Engineer: The target is D-ribose pyranase: MKKSGLLNPELSALVAQAGHTQRIVLADAGLPIPPQVRCIDVSVSAGLPQLLPVLQAILGELVVETVSLAQETRDHSPGWYSELRGVLPDVPVHEISHEALKEELPQALAVIRTGETTPYANIILHCGVNF

The starting design is an 80-residue minibinder: GLESERAEAFRRLMREAGLDSSDIVAFIQLEDPDGREAFERLQREVRALEARAADDPDFEERLRALVERFLQEVAARLRQ

Folding the sequences together gives this model.
């Protein structure tokens, strides 16, 4: 079987389902995720995996039109924010409040839980059309 | 803080044992059912160990042994 490419079968199925207007969230270790929201937990421990490596793997398979971040991310975690911009240099960023980000979780196709411990390091991916 | 220092120390121990974020990404991309099961077992075992870390003087040694066993299991399957 192929050793590279998409994430595990659950993540591979998620990427295949993602279409225009669908949302996929990558979450830090602490984000409260409502029980009705599909959660794909790839975390091993606090700090592991970090979120950005997971994001990079998903971006290899997914068309992302825009992302939403908490305004608190830039304010409290500017170094991490700068690293994120290096991963997504050409994708527009919409800043919303952390509370608004949490309110959008029920609309997500899935939330991917990571071990990321950076404060406010959650990302909503707004998926685009894959021709 | 103490929790931040513990989290950083934990990540260092995992890296020293051969498991960092890029390894986890690579391992969860395996389309092998036994590999996926091994990863899920790792998740459960690490969480159980973390829950007892404050009361376990051998925590670091147990964590290293746990990660080494996981990596050997995955490596053996990859060589097949």
């Amino acid at each position: 079987m192929k050793k590279s490419g998409l994430l595990n079968p659950e993540l591979s199925a998620l990427v295949a389902q993602a279409g225009h207007t669908q949302r996929i969230v990558l979450a830090d270790a602490g984000l409260p995720i409502p029980p009705q929201v599909r959660c794909i937990d790839v975390s091993v421990s606090a700090g592991l995996p970090q979120l950005l490596p997971v994001l990079q793997a998903i971006l290899g398979e997914l068309v992302v039109e825009t992302v939403s971040l908490a305004q608190e991310t830039r304010d409290h975690s500017p170094g991490w924010y700068s690293e994120l911009r290096g991963v997504l240099p050409d994708v527009p960023v919409h800043e919303i409040s952390h509370e608004a980000l949490k309110e959008e979780l029920p609309q997500a196709l899935a939330v991917i839980r990571t071990g990321e411990t950076t404060p406010y390091a959650n990302i909503i991916l707004h998926c685009g059309v894959n021709f | 803080g103490l929790e931040s220092e513990r989290a950083e120390a934990f990540r260092r121990l995992m890296r020293e044992a051969g498991l960092d974020s890029s390894d986890i990404v690579a391992f969860i991309q395996l389309e092998d059912p036994d590999g996926r099961e091994a990863f899920e077992r790792l998740q459960r075992e690490v969480r159980a160990l973390e829950a007892r870390a404050a009361d376990d003087p051998d925590f670091e040694e147990r964590l290293r042994a746990l990660v080494e066993r996981f990596l050997q299991e995955v490596a053996a399957r990859l060589r097949q």

How does it sit?

Analyst: Every structure and outcome here is computed rather than measured. Three binder helices meet the target's D41 to Q50 stretch. Binder F39, L42 and V46 gather around target V44, while binder Q43 and R47 hydrogen-bond to the neighbouring backbone. Helix 2 also reaches target L6 and N8.

Engineer: Is mutating the binder from R to S at position 11, D to T at 20, E to I at 31 and R to L at 47 likely to harm binding?

Analyst: Yes, it is predicted to be very harmful. No reliable pose emerges. Leucine cannot keep R47's salt bridge to target D41, a plausible cause, though no mutation is isolated.

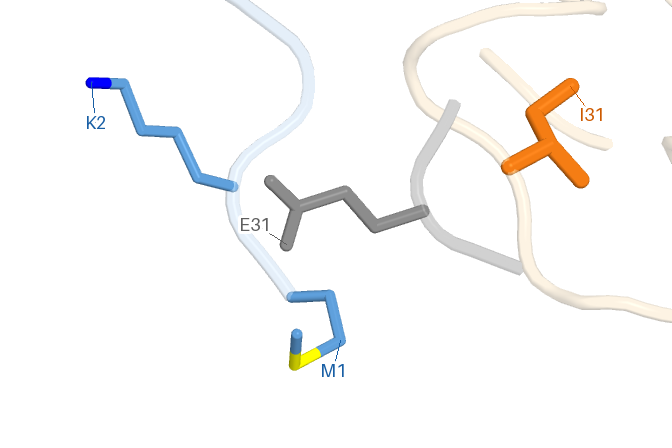
E to I at 31, overlaid on the earlier pose near target M1 and K2 (old side chain gray, new orange, target blue). Throughout, dashed lines are the polar contacts of just the one model drawn; a bond that most other predictions lack is treated as absent in the text.

Engineer: Does L to I at position 30, with E to H at 50, reduce affinity?

Analyst: Yes, it reduces predicted affinity. Binder position 30 stays peripheral and H50 gains a hydrogen bond to target S45, so the contacts don't explain the loss.

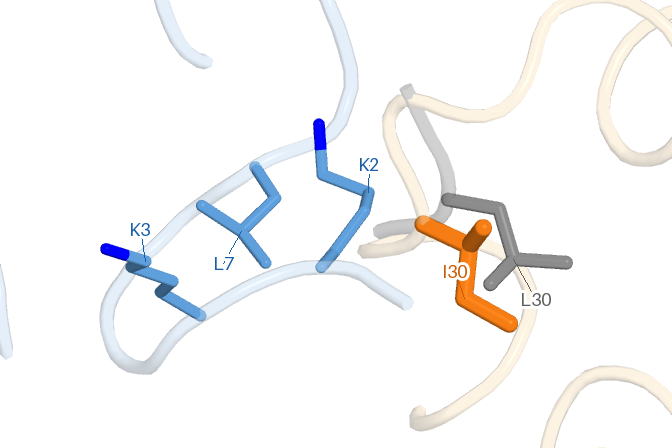
L to I at 30, near target K2, K3 and L7.

Engineer: Your verdict on L to I at position 30 with L to F at 78: help, hindrance or neither?

Analyst: A large predicted hindrance, with docking uncertain. I30 allows a pose in the previous mutant, so suspicion falls on F78. L78 has no steady target contact, suggesting an indirect effect through helix 4.

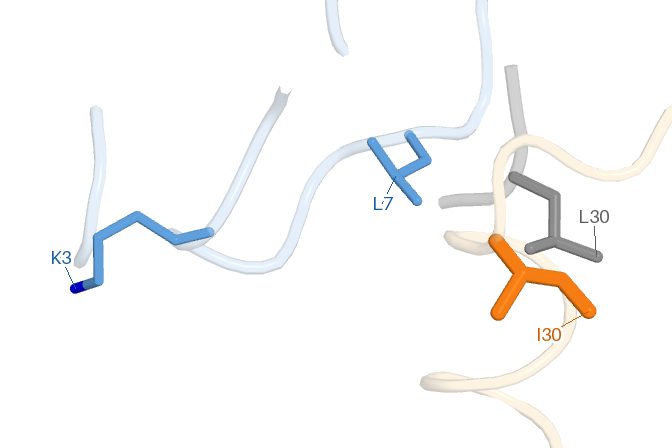
L to I at 30, near target K3 and L7.

Engineer: Tell me plainly whether this helps or harms: R to Q at position 11, L to D at 42, Q to E at 43 and V to D at 46.

Analyst: It harms predicted binding badly, leaving no dependable pose. Carboxylates replace two hydrophobic groups covering target V44, and are probably costly to bury.

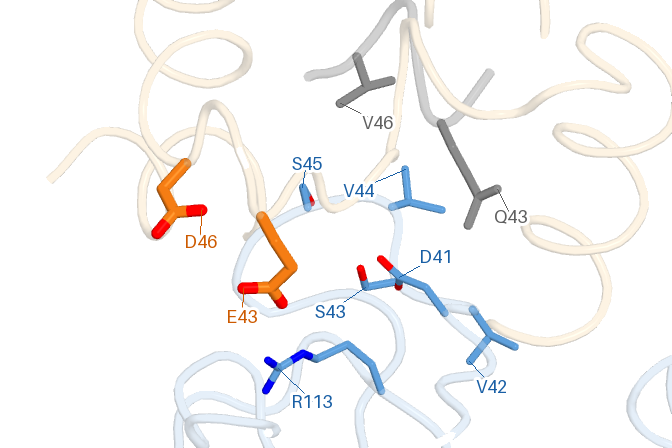
Q to E at 43 and V to D at 46, overlaid on the earlier pose beside target D41 to S45.

Engineer: Is the mutant with L to K at position 19 and V to I at 46 a poorer binder than the parent?

Analyst: Yes, predicted to be far poorer, with no settled placement. Charge at the loop contact with target L48, or extra bulk against target V44, could be responsible.

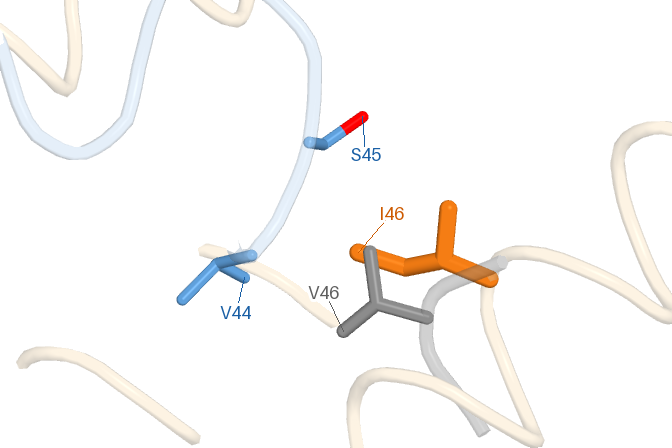
V to I at 46, beside target V44 and S45.

Engineer: Is A to E at position 7, with Q to M at 29, harmful or helpful to the complex?

Analyst: Helpful in the prediction, and this becomes the parent. The pose shifts, and E7 in helix 1 hydrogen-bonds to target T117. M29 keeps target L6, adds target L11 and pairs its backbone with target L7 and N8. Either mutation could drive the gain.

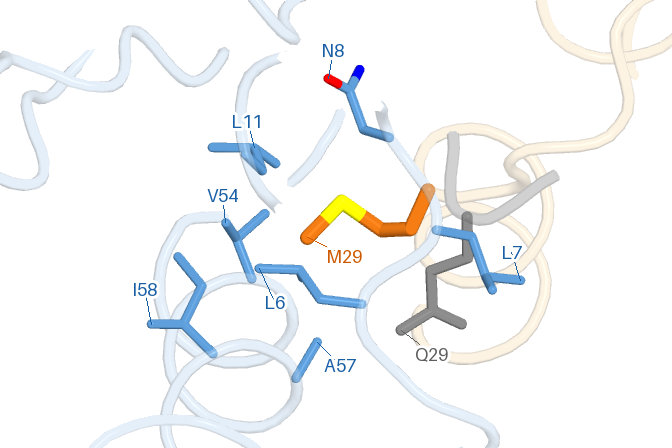
Q to M at 29, among target L6, L7, N8 and L11.

Engineer: Are M to L at position 14, S to V at 22, V to Y at 25 and R to M at 36 likely to be harmful?

Analyst: Yes, they are expected to be very harmful. Y25 adds target P49 to its contacts, but L14 loses target L48, perhaps lacking methionine's reach.

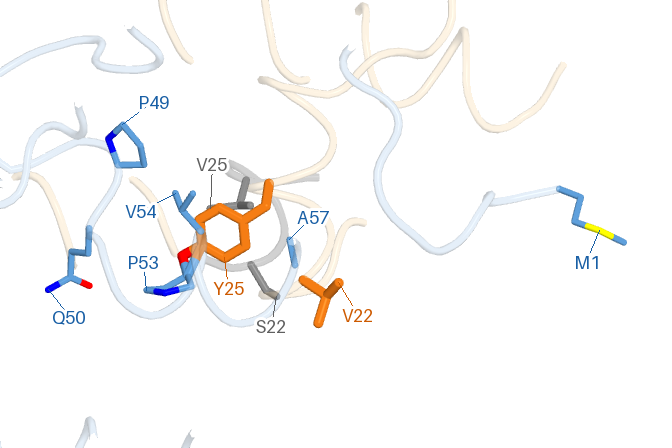
V to Y at 25 and S to V at 22, near target P49, P53 and V54.

Engineer: Does R to F at position 6, with F to V at 39, reduce affinity?

Analyst: Yes, predicted affinity falls sharply. F6 gains target S45, but V39 only grazes target V44, whereas the parent's ring covers both target V42 and V44. Valine is probably too small.

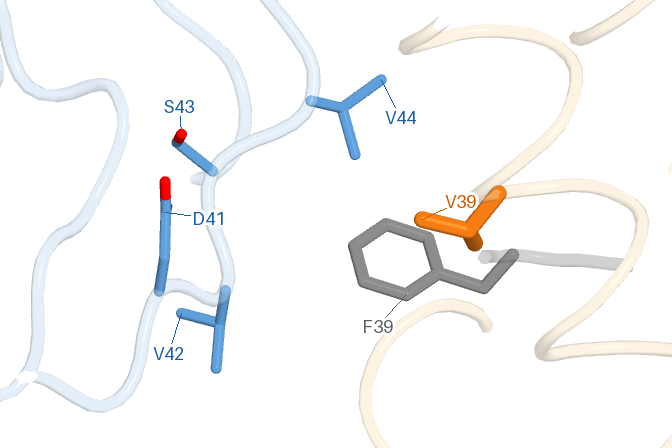
F to V at 39, facing target D41 to V44.

Engineer: Your verdict on M to F at position 29, L to F at 42, R to A at 47 and E to D at 50?

Analyst: A major hindrance, as modelled. Both phenylalanines still pack, but A47 loses the salt bridge and hydrogen bonds, and the shorter D50 loses target S45. Those polar losses may dominate.

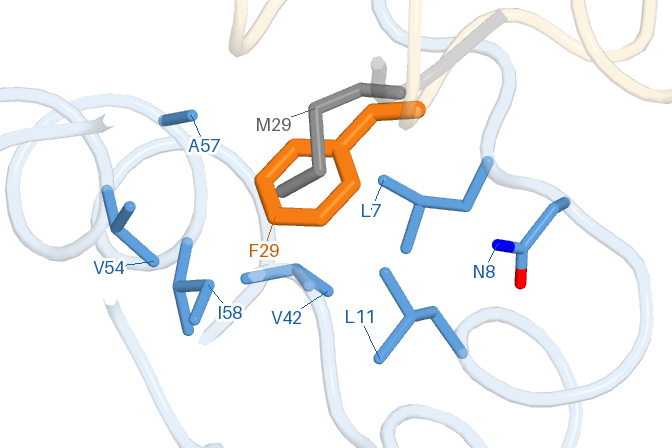
M to F at 29, near target L11 and A57.

Engineer: Does E to R at position 7, with L to F at 30, help or harm?

Analyst: It greatly harms predicted binding. F30 finds target K3, S4 and L6, but R7 lacks glutamate's hydrogen bond to target T117, which may matter more.

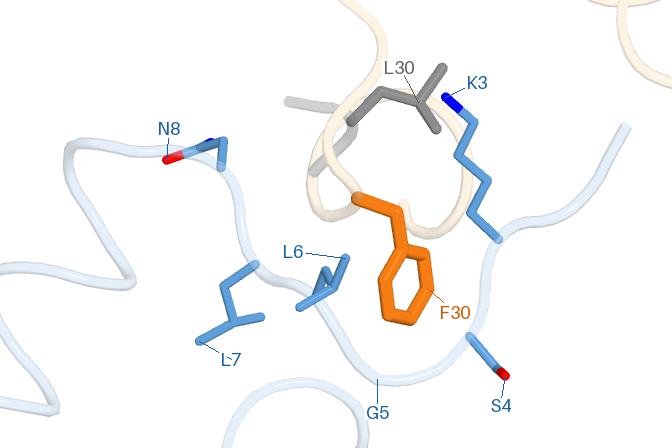
L to F at 30, beside target K3 to N8.

Engineer: Is the mutant with R to Q at position 36 and L to F at 63 poorer than the parent?

Analyst: Yes, computed to be much poorer. These positions keep their respective partners, target P9 and S45. Some packing elsewhere disappears, but the cause is unclear.

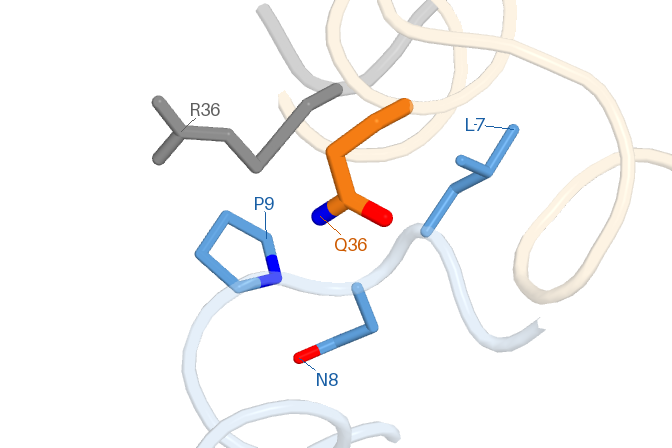
R to Q at 36, near target L7, N8 and P9.

Engineer: Is L to Y at position 30, with F to N at 70, harmful or helpful?

Analyst: Predicted to be very harmful, with no convincing pose. Both original residues only brush the target, so losing F70 may instead weaken the binder's core.

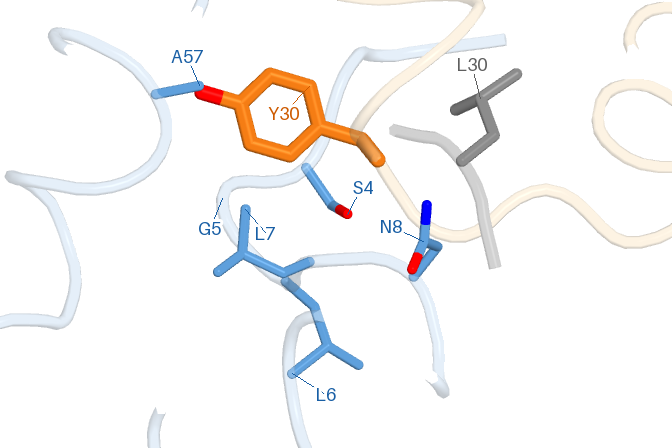
L to Y at 30, near target S4 to N8.

Engineer: Are E to S at position 3, E to L at 7, R to K at 47 and E to A at 50 likely to harm binding?

Analyst: Yes, severe harm is predicted. Docking becomes uncertain. The side chains bonding to target T117 and S45 are gone, and lysine may not reproduce arginine's hydrogen-bond network despite keeping its charge.

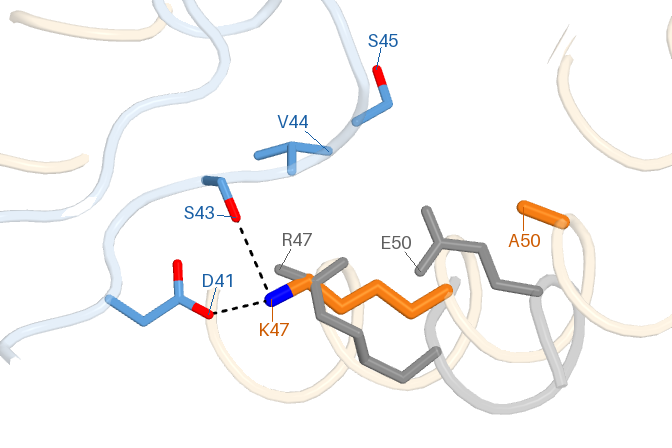
R to K at 47 and E to A at 50, near target D41, S43 and S45.

Engineer: Does F to N at position 10, with M to L at 29, reduce affinity?

Analyst: No, predicted affinity is about the same, and the parent stays. N10 keeps target L48 and hydrogen-bonds to target S45 and A46. L29 trades target L6 for V42 and loses the backbone bond to target L7. Gains and losses may cancel.

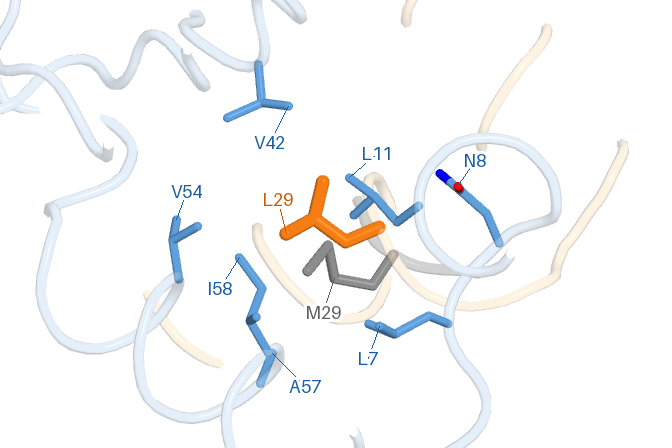
M to L at 29, near target N8, L11 and V42.

Engineer: Your verdict on E to K at position 3, I to K at 28, L to F at 30 and F to T at 39?

Analyst: A large predicted hindrance, and the binder finds no clear placement. In the parent, I28 lies against target V42 and P49, and F39 covers target V42 and V44. A charged lysine and a small, polar threonine probably suit that hydrophobic surface poorly.

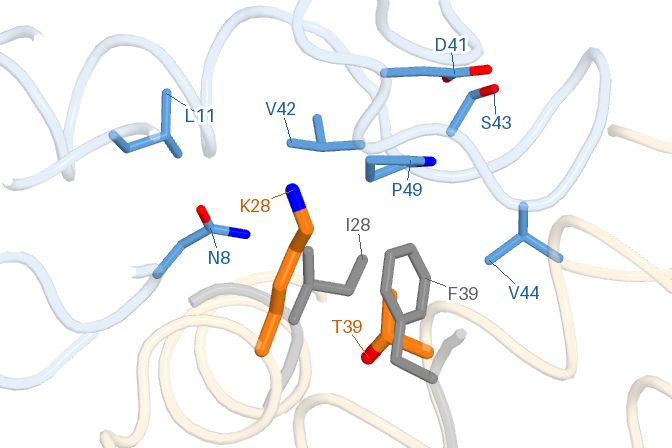
I to K at 28 and F to T at 39, overlaid on the earlier pose near target V42, V44 and P49.

Engineer: Tell me plainly whether M to L at position 29, with L to R at 30, helps or harms.

Analyst: It helps predicted binding, and this becomes the parent. L29 again lies against target L11 and V42, while R30, like the leucine it replaces, only skims target L7 and N8. The contacts don't clearly explain the gain.

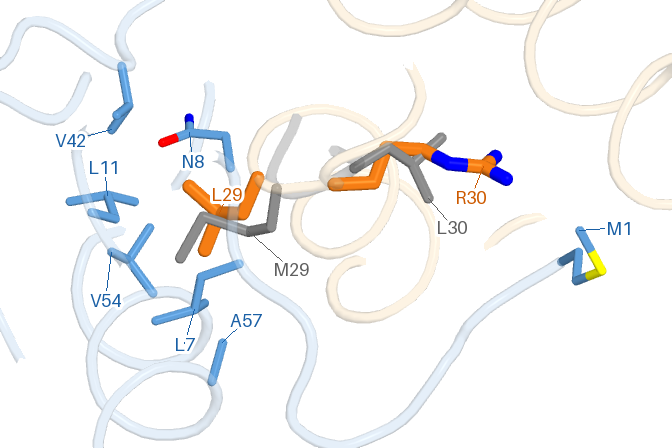
M to L at 29 and L to R at 30, near target L7, N8, L11 and V42.

Engineer: Is the mutant with E to L at position 3, S to E at 21, E to S at 31 and E to R at 40 a poorer binder than the parent?

Analyst: No, it is predicted to be better, and all four mutations carry forward. L3 settles against target T117, which glutamate only brushes. E21 keeps serine's contact with target P53, extends to target P49 and Q50, and hydrogen-bonds to the latter's backbone. S31 gives up target L7, and position 40 stays off the interface. The added packing may explain the gain, though no mutation is isolated.

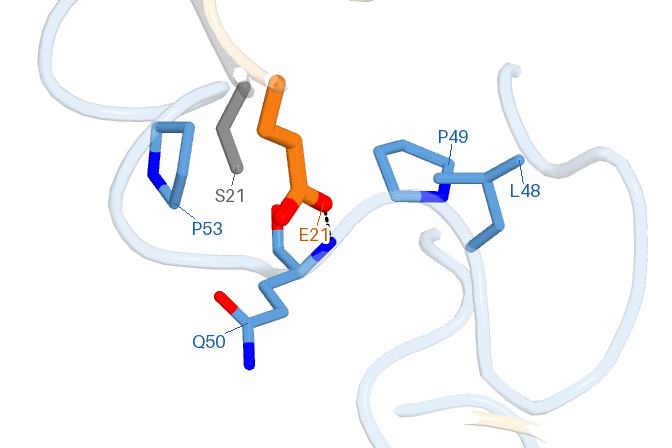
S to E at 21, beside target P49, Q50 and P53.

Engineer: Is R to G at position 6, with L to A at 42, harmful or helpful to the complex?

Analyst: Very harmful, as modelled. G6 loses arginine's hydrogen bond to the backbone of target A46, and A42 no longer reaches target V44. The pose shifts, and binder E7 loses its bond to target T117. Glycine may also loosen helix 1.

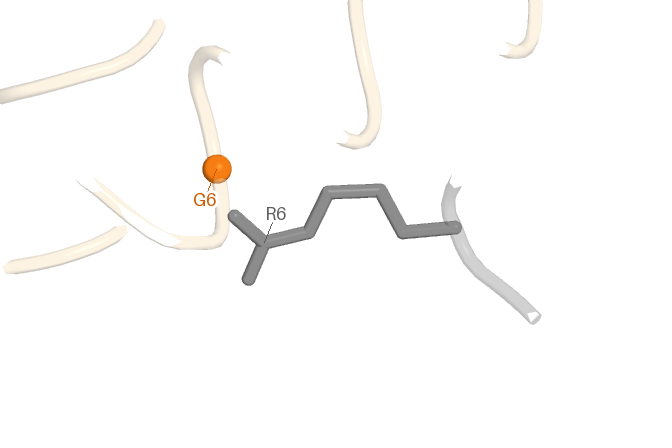
R to G at 6, with the old binder overlaid on the new pose and no target residue close enough to draw.

Engineer: Is F to Y at position 10, with E to K at 21, likely to harm binding?

Analyst: No, it is predicted to be about neutral, so the parent stays. Y10 keeps the ring's contacts with target G47 and L48 and adds a hydrogen bond to target S45. K21 keeps only target P53, losing target P49 and Q50. The two effects may offset each other.

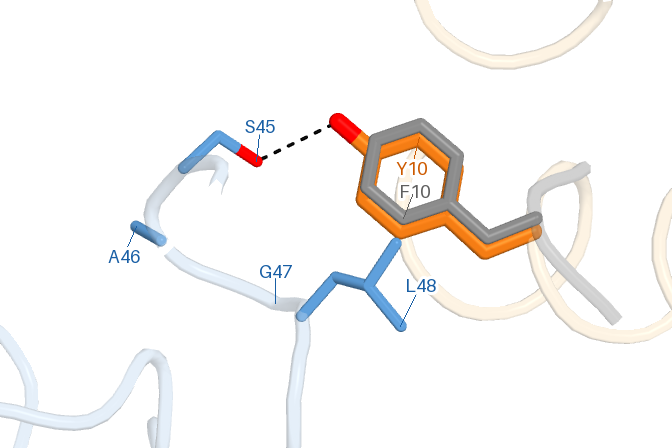
F to Y at 10, beside target S45 to L48.

Engineer: Which design is best overall?

Analyst: The one carrying L3, E7, E21, L29, R30, S31 and R40: GLLSEREEAFRRLMREAGLDESDIVAFILRSDPDGREAFRRLQREVRALEARAADDPDFEERLRALVERFLQEVAARLRQ

It is predicted to bind far better than the start, with a confidently modelled interface. In this final structure, binder R30 also rests on target L6 and L7 and hydrogen-bonds to the backbone of target A57.

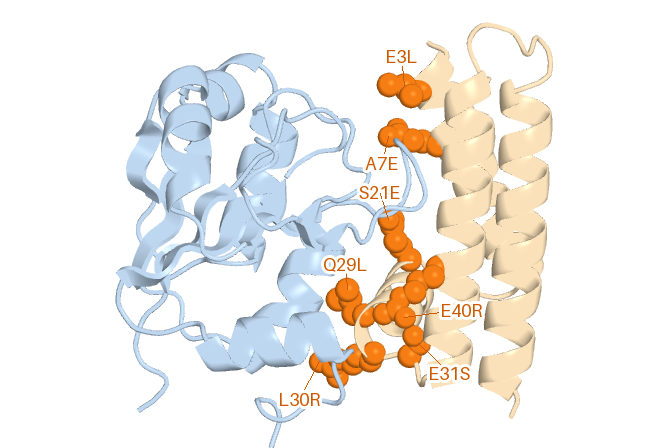
The final complex, with the target pale blue, the binder pale orange and the side chains that differ from the start as orange spheres.

Engineer: What does this target want from a binder?

Analyst: The predictions favor hydrophobic cover over target V42 and V44, from an aromatic ring at binder position 39 and aliphatic side chains at 28, 29, 42 and 46. Beside that patch, they favor binder Q43 and R47 for bonding to the target backbone, with the arginine also pairing with target D41.

At the edges, they favor binder L3 and E7 against target T117, and binder E21 and V25 along target P49 to V54. Binder position 10 appears adaptable, since phenylalanine, tyrosine and asparagine all keep contact with target L48.

They disfavor charged or much smaller side chains in the hydrophobic patch, replacing binder E7 or R47, and disturbing helix 4. Every mutant combines several mutations, so each preference for a single position remains an inference.